# Fitting a helical minibinder to a CopC domain

The target is a bacterial CopC domain-containing protein, from a family known for binding copper. The site is a patch of strands and neighbouring loops with both nonpolar and charged side chains.

Target sequence: MPQMKKLLIAAFTASFAFAGQAFAHAHLKSAVPATGGTVKEVPSELDLTFTEGLNLKFSGVTVTGPDKTVVKTGEAMLMKGNTTLMIPVTDKLAAGKYTVEWHVLSTDGHKTNGTYSFTVAP

The binder has 63 residues and meets the site with two helices.

Starting binder: MSEVEREEAQLERPIEKIKEIIREIRRKIAREGSEELYEALTRMYKVLARLKRELRELREENA

Modelled complex:
């Protein structure tokens, strides 16, 4: 059984190293409206909550409507310990599917980006 | 600055930004109002009310 003990020690060491790097990047943890969700009313804001704190200067969101035009929004703001981007919705949102493209710089200096959607169905 | 003061500032700053957006929308309405501008104003007042309620609740927790 000595070979099994050596393999287990090496696997534990490698797993620990990967886990540390996984926590270094901001990932989208949740959103309001929810990712893939449907709402009956035009939202007053979008809230994007991340696993890490963000640098606002290099973080942002672009919202595209069902007609592929860019939705006008207010300036993004940070809330809740700099982990939530809040985007005021100042434009009218017709019924349909909206695509949210986000890009963020975490306070640890790593860039991430992603895309999700939500639907307005009054 | 204490942790409580930091938490309050993180609500106060968005409150001030929403007030500025409201002022901008009101200026546009004064020049050429539209149904879209009035609807946007209503939504921004809802955001403002929520943020003010959250700030009040935070202060009550720390009172």
């Amino acid at each position: 059984m000595p070979q099994m003990k050596k393999l287990l020690i090496a696997a534990f060491t490698a797993s620990f190293a990967f886990a540390g790097q996984a926590f270094a990047h901001a990932h989208l943890k949740s959103a309001v409206p929810a990712t893939g969700g449907t709402v009956k009313e035009v939202p007053s804001e979008l809230d994007l909550t991340f696993t890490e704190g963000l640098n606002l200067k290099f973080s942002g969101v672009t919202v595209t409507g069902p007609d592929k035009t860019v939705v006008k929004t207010g300036e993004a703001m940070l809330m809740k310990g700099n982990t939530t981007l809040m985007i005021p919705v100042t434009d009218k949102l017709a019924a349909g599917k909206y695509t949210v493209e986000w890009h963020v710089l975490s306070t640890d200096g790593h860039k991430t980006n992603g895309t999700y959607s939500f639907t307005v169905a009054p | 600055m204490s942790e409580v003061e930091r938490e309050e500032a993180q609500l106060e700053r968005p409150i001030e930004k929403i007030k500025e957006i409201i002022r901008e929308i009101r200026r546009k309405i004064a020049r050429e109002g539209s149904e879209e501008l009035y609807e946007a104003l209503t939504r921004m007042y809802k955001v403002l009310a929520r943020l003010k309620r959250e700030l009040r609740e935070l202060r009550e927790e720390n009172a």

None of these binders has been made or tested, so all structures and binding outcomes are predictions. Each trial alters the working design, meaning the best design so far, and is compared with it. Changes are always in the binder.

## The methionine patch and its neighbouring loops

Trial 1 is P14D/E39F/V47Y. On helix 1, P14 rests against target M77 and M79. On helix 2, V47 meets target S44, while E39 has no regular partner. These changes are expected to lower affinity sharply. The variant cannot be placed reliably on the target, so contacts offer no explanation. A charge beside the methionines or a bulky ring at position 47 could be responsible.

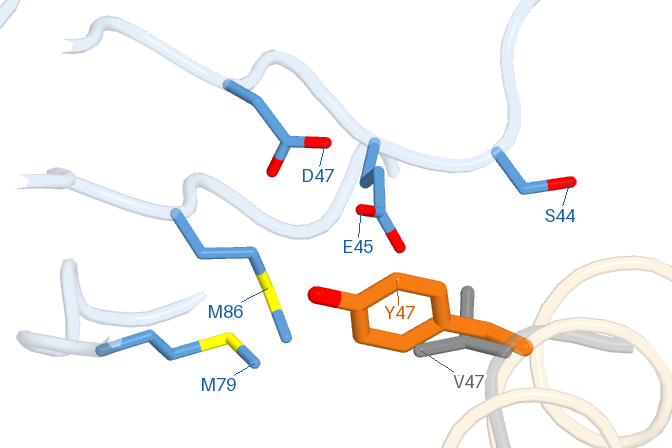
V47Y overlaid on the earlier pose, with the old side chain gray, the new one orange, and target S44, E45, D47, M79 and M86 blue. The close-ups each come from a single predicted structure, whose polar contacts are dashed; the text counts only contacts that most of the models share.

Trial 2 is R43L. This helix 2 arginine lies against target V42 and S44 and hydrogen-bonds to the backbone of V89 and D91. With R43L, the binder's predicted hold loosens greatly, and no dependable binding arrangement emerges. Leucine's side chain cannot donate hydrogen bonds, which probably removes an anchor to the loop.

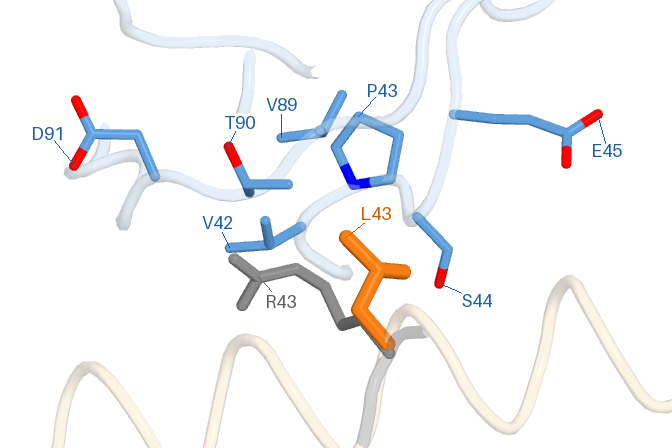
R43L overlaid on the earlier pose, near target V42, S44, V89 and D91.

Trial 3, P14A, replaces the proline touching target M77 and M79. As a result, predicted affinity increases, and P14A enters the working design. A14 keeps the M79 contact, binder Q10 and L11 now reach M79 too, and binder L51 moves from M79 to M86. Proline interrupts a helix's backbone hydrogen bonds, so alanine may let helix 1 settle more comfortably.

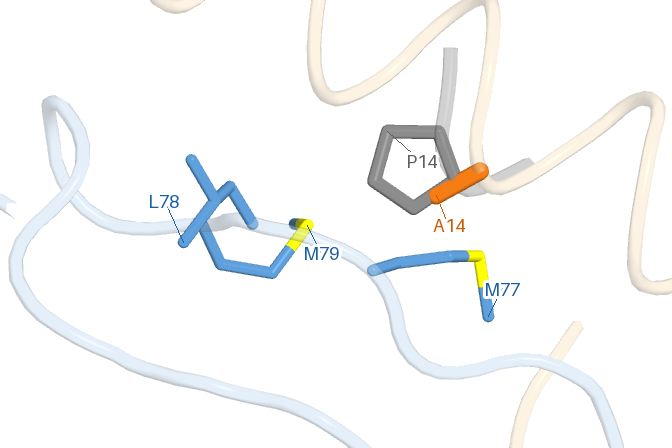
P14A beside target M77, L78 and M79.

Trial 4 is R6M/I21F/L51F. On helix 1, R6 grazes target N82 and I21 rests on P88, while L51 on helix 2 meets target M86. In modelled binding, this is a step backward. M6 finds no lasting partner, F21 spreads over target G74, E75, P88 and T90, and F51 touches M79 and M86. However, binder R43 loses its hydrogen bond to target V89, and binder E54 its salt bridge to K80. The larger rings may disturb the fit even as they add contacts.

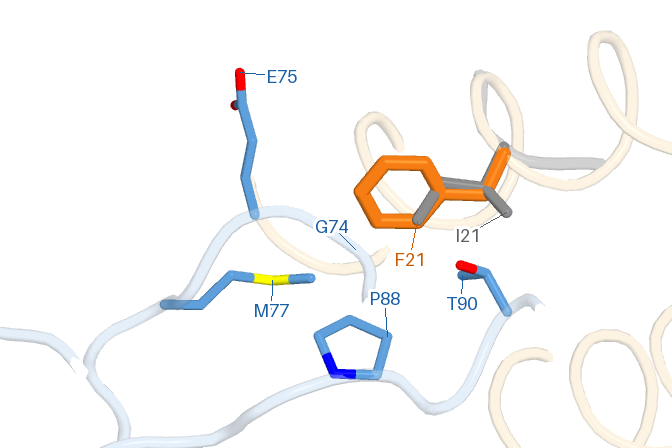
I21F among target G74, E75, M77, P88 and T90.

## Along helix 2 and out to the chain ends

Trial 5 is E36Y/M44F/V47K, replacing residues that touch target K92, P88 and S44, respectively. The variant is predicted to be strongly affinity-lowering. The binder shifts: Y36 lies along target T90 to K92, F44 meets S44, and K47 pairs with E45 and touches M79. Binder I25 and K28 gain contact with target T90, but binder Q10 and L11 leave M79, and Q10 loses its bond to G81. The shift seems to cost more than it gains, though no single change can be blamed.

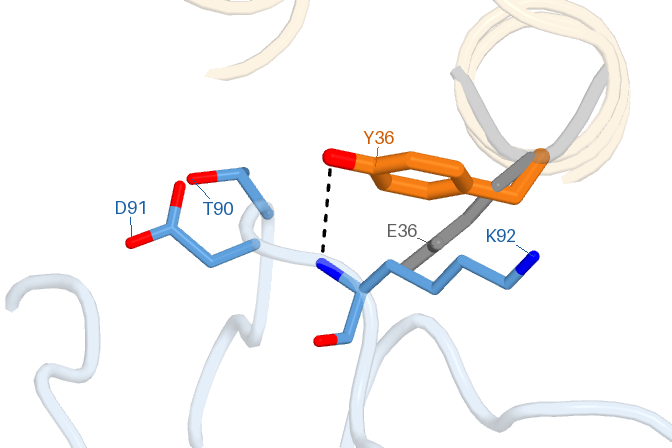
E36Y near target T90, D91 and K92, with the old binder overlaid on the new pose.

Trial 6, N62H, alters the end of helix 2, which has no sustained contact with the target. The change is expected to leave affinity essentially intact and is not kept. H62 also stays clear of the target. Binder R43 loses its bond to target V89, suggesting that this particular bond can be spared.

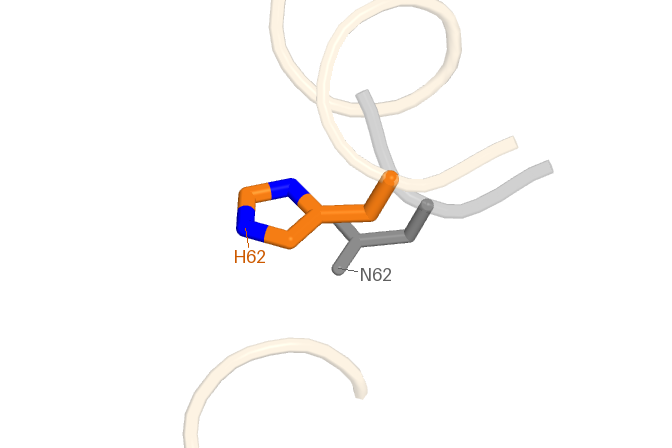
N62H, with no target residue near enough to draw.

Trial 7 is Q10R/A40Y/R43S. Q10 touches target M79 and hydrogen-bonds to N82 and the G81 backbone, A40 brushes target T90, and R43 bonds to the target backbone at V89 and D91. With these changes, the computed hold loosens drastically, leaving the binder's placement uncertain. Losing R43 could be enough, given trial 2, but the other changes may contribute.

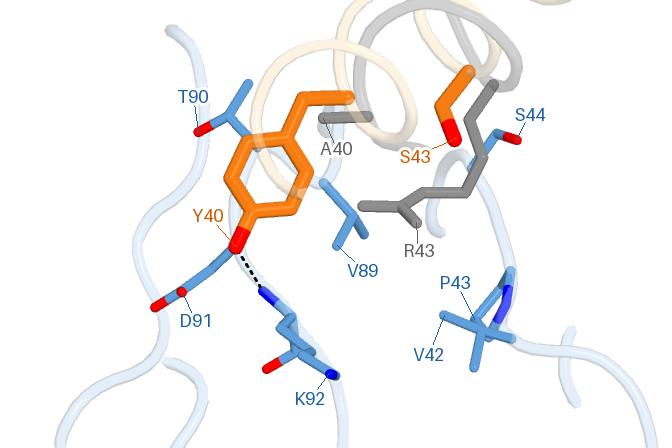
R43S and A40Y near target V42, S44 and V89 to K92.

Trial 8 is M44R/R50V/E54F. M44 sits against target P88, while R50 and E54 form salt bridges with target E45 and K80. As a result of these changes, predicted affinity decreases steeply, and no trustworthy pose is found. Plausibly, placing a charge on a nonpolar contact while removing both charge pairings mismatches the surfaces.

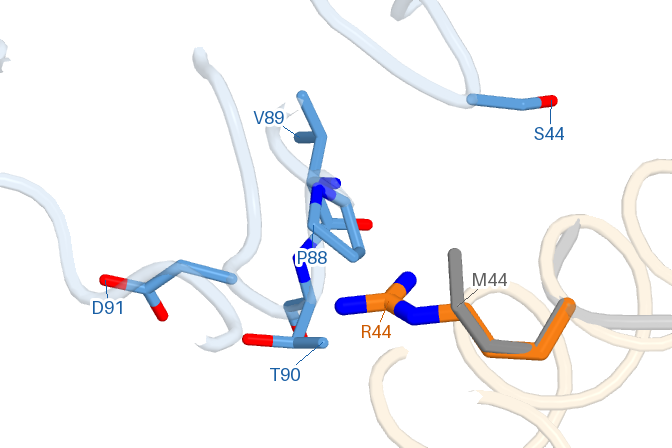
M44R overlaid on the earlier pose, near target S44 and P88 to D91.

Trial 9, E3S, changes a residue at the start of helix 1 that has no regular target partner. For predicted binding, it is neither a gain nor a loss, and E3 stays. Serine does not engage the target either, which probably explains the indifference.

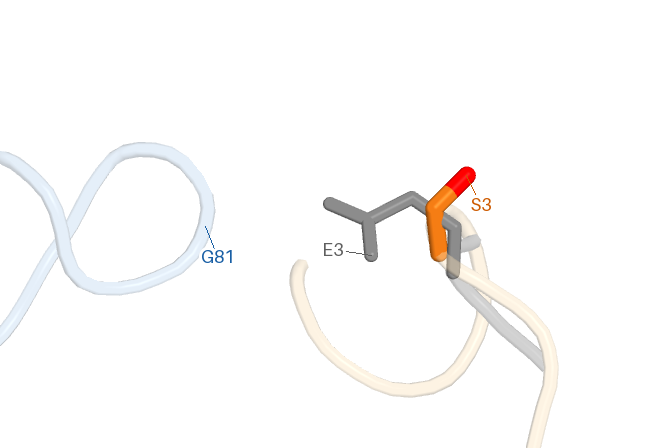
E3S with target G81.

## The K80 loop and positions off the interface

Trial 10 is L11Y/E32S/N62H. L11 on helix 1 leans on target M79, whereas N62 and E32, in the loop between the helices, make no consistent contact. The variant is predicted to be affinity-enhancing, and all three changes join P14A in the working design. Y11 still meets M79, while S32 and H62 remain unengaged. An aromatic ring against methionine is an attractive explanation, and N62H alone is neutral in trial 6, but nothing separates L11Y from E32S.

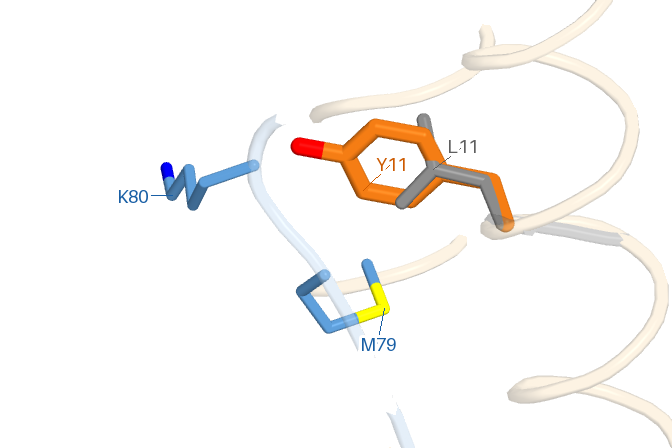
L11Y beside target M79 and K80.

Trial 11, Q10M, replaces the glutamine that touches target M79 and hydrogen-bonds to G81 and N82. This change is expected to lower affinity. M10 lies against target L78, M79, G81 and N82, and binder E7 picks up a bond to the G81 backbone. Apparently these do not make up for the amide's hydrogen bonds to the loop.

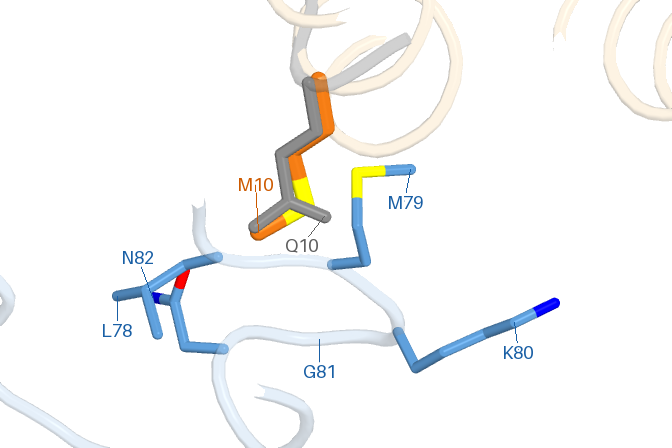
Q10M beside target L78 to N82.

Trial 12 is K52I, at a helix 2 position with no persistent target contact. With K52I, the modelled hold loosens. I52 has no partner either, so the contacts do not explain the loss. An indirect effect on the helix is possible.

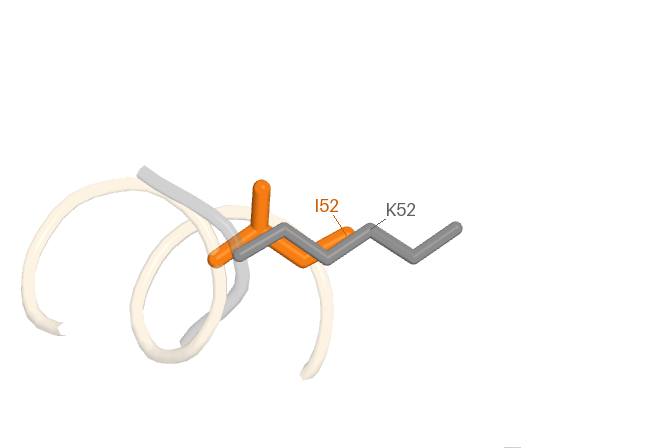
K52I, with no target residue close enough to show.

## The D91 loop and the central strands

Trial 13, R43V, replaces the arginine that now touches target V42 and S44 and bonds to the D91 backbone. As a result, predicted affinity decreases sharply. V43 keeps only the S44 contact, and binder L51 leaves target M86, although binder E39 gains a salt bridge to K92. As with leucine and serine, the likely problem is that valine lacks arginine's long reach to donate hydrogen bonds.

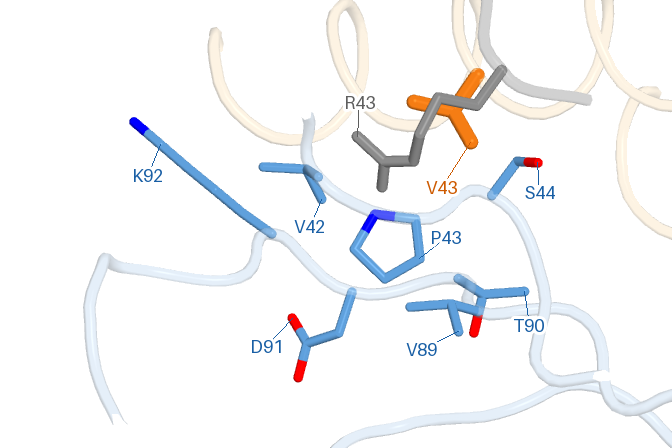
R43V near target V42, S44 and V89 to K92.

Trial 14 is K17L/I21F/V47Y. K17 forms a salt bridge with target E75 and lies along M77, while I21 and V47 touch target P88 and S44. In computed binding, this is a large step backward, with no well-defined complex to inspect. I21F and V47Y each appear in an earlier losing combination, so crowding is plausible, but neither is tried alone, and K17's charge is also lost.

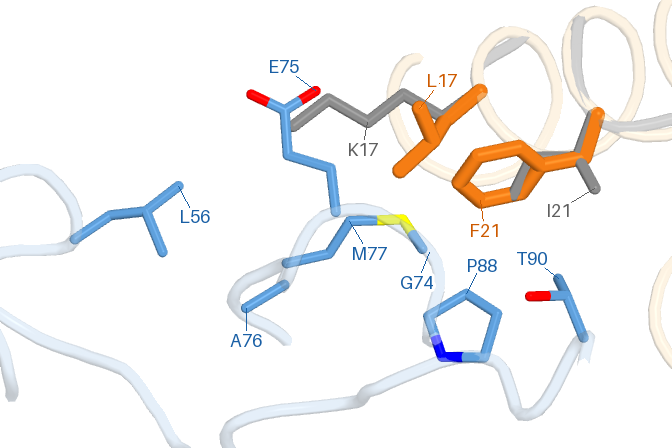
K17L and I21F overlaid on the earlier pose, near target E75, M77, P88 and T90.

Trial 15 is E36L/L51Q/E54M. E36 forms a salt bridge with target K92, L51 contacts target M86, and E54 just reaches target K80. The variant is predicted to be severely affinity-lowering, and its position on the target is unresolved. Removing acids near target lysines could hurt, as could putting a polar amide against methionine.

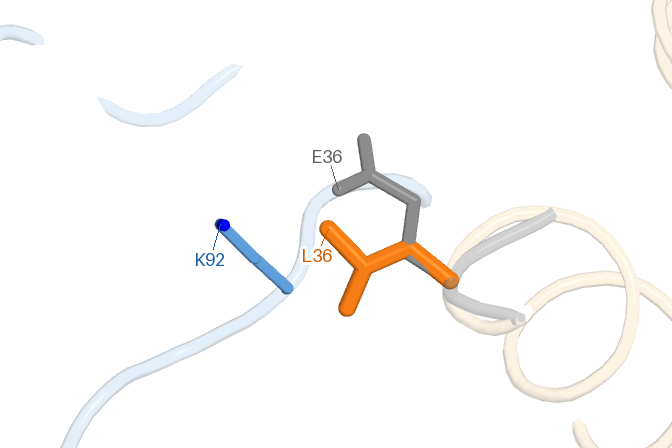
E36L overlaid on the earlier pose, beside target K92.

Trial 16 is L51F alone, replacing the leucine against target M86. The change is expected to lower affinity. F51 touches both M79 and M86, as in trial 4, but the ring may be too bulky to fit well. This change could also account for that earlier loss, leaving the effect of I21F uncertain.

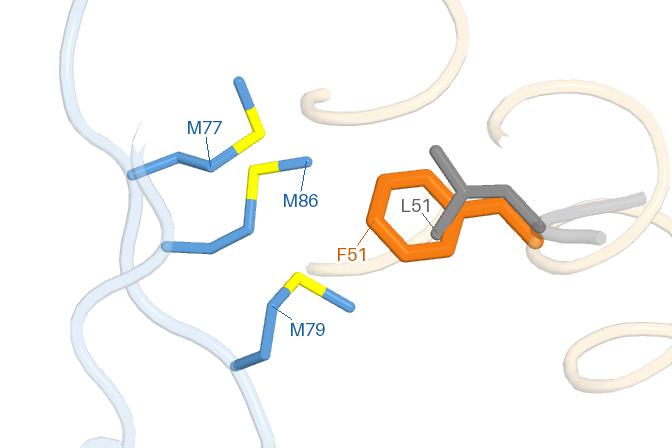
L51F among target M77, M79 and M86.

Trial 17, A14N, replaces an alanine that now only skims target M77 and M79. With A14N, the predicted hold tightens, and the change is kept. N14 rests on M77 and hydrogen-bonds to the target's L78 backbone. Binder I18, M44 and V47 gain contacts with target M77, T90 and E45, respectively. Meanwhile, binder Q10 loses M79 and its G81 bond, and K17 loses its salt bridge to target E75. A small neutral amide probably suits the exposed strand backbone here. The similarly shaped aspartate of trial 1 is charged and lacks the amide's donor, although that trial includes other changes.

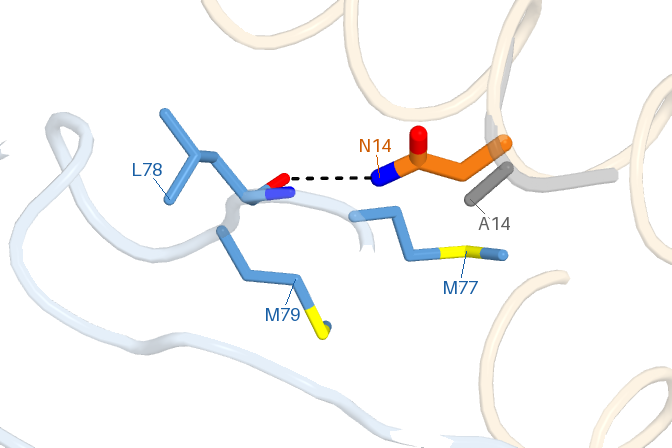
A14N beside target M77, L78 and M79.

## The interface as a whole

The best design comes from trial 17 and carries L11Y/P14N/E32S/N62H relative to the start. It is predicted to bind far better than the starting binder, and its interface is modelled with confidence.

Final binder: MSEVEREEAQYERNIEKIKEIIREIRRKIARSGSEELYEALTRMYKVLARLKRELRELREEHA

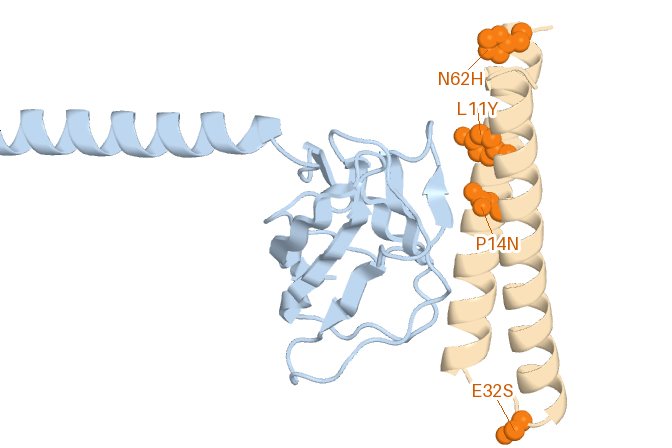
The final complex, with the target pale blue, the binder pale orange, and the side chains changed by L11Y/P14N/E32S/N62H as orange spheres.

The predictions favor a nonpolar centre of moderately sized side chains, with binder I18, I21, M44, V47 and L51 covering target M77, M79, M86 and P88. Leucine is preferred to phenylalanine at position 51, while support for the others comes from contacts or combined changes. On helix 1, the predictions favor neutral amides at positions 10 and 14, bonding to the target's L78 backbone and, for Q10, to N82. Binder Y11 fits against target M79 and hydrogen-bonds to K80, though its benefit is not isolated.

On helix 2, the clearest preference is arginine at position 43, reaching the target backbone at V89 and D91. Binder R50 complements target E45 and D47, and binder E54 complements K80. The predictions argue against replacing R43, leaving proline at position 14, making position 10 or 52 nonpolar, and enlarging central side chains merely to touch more of the target.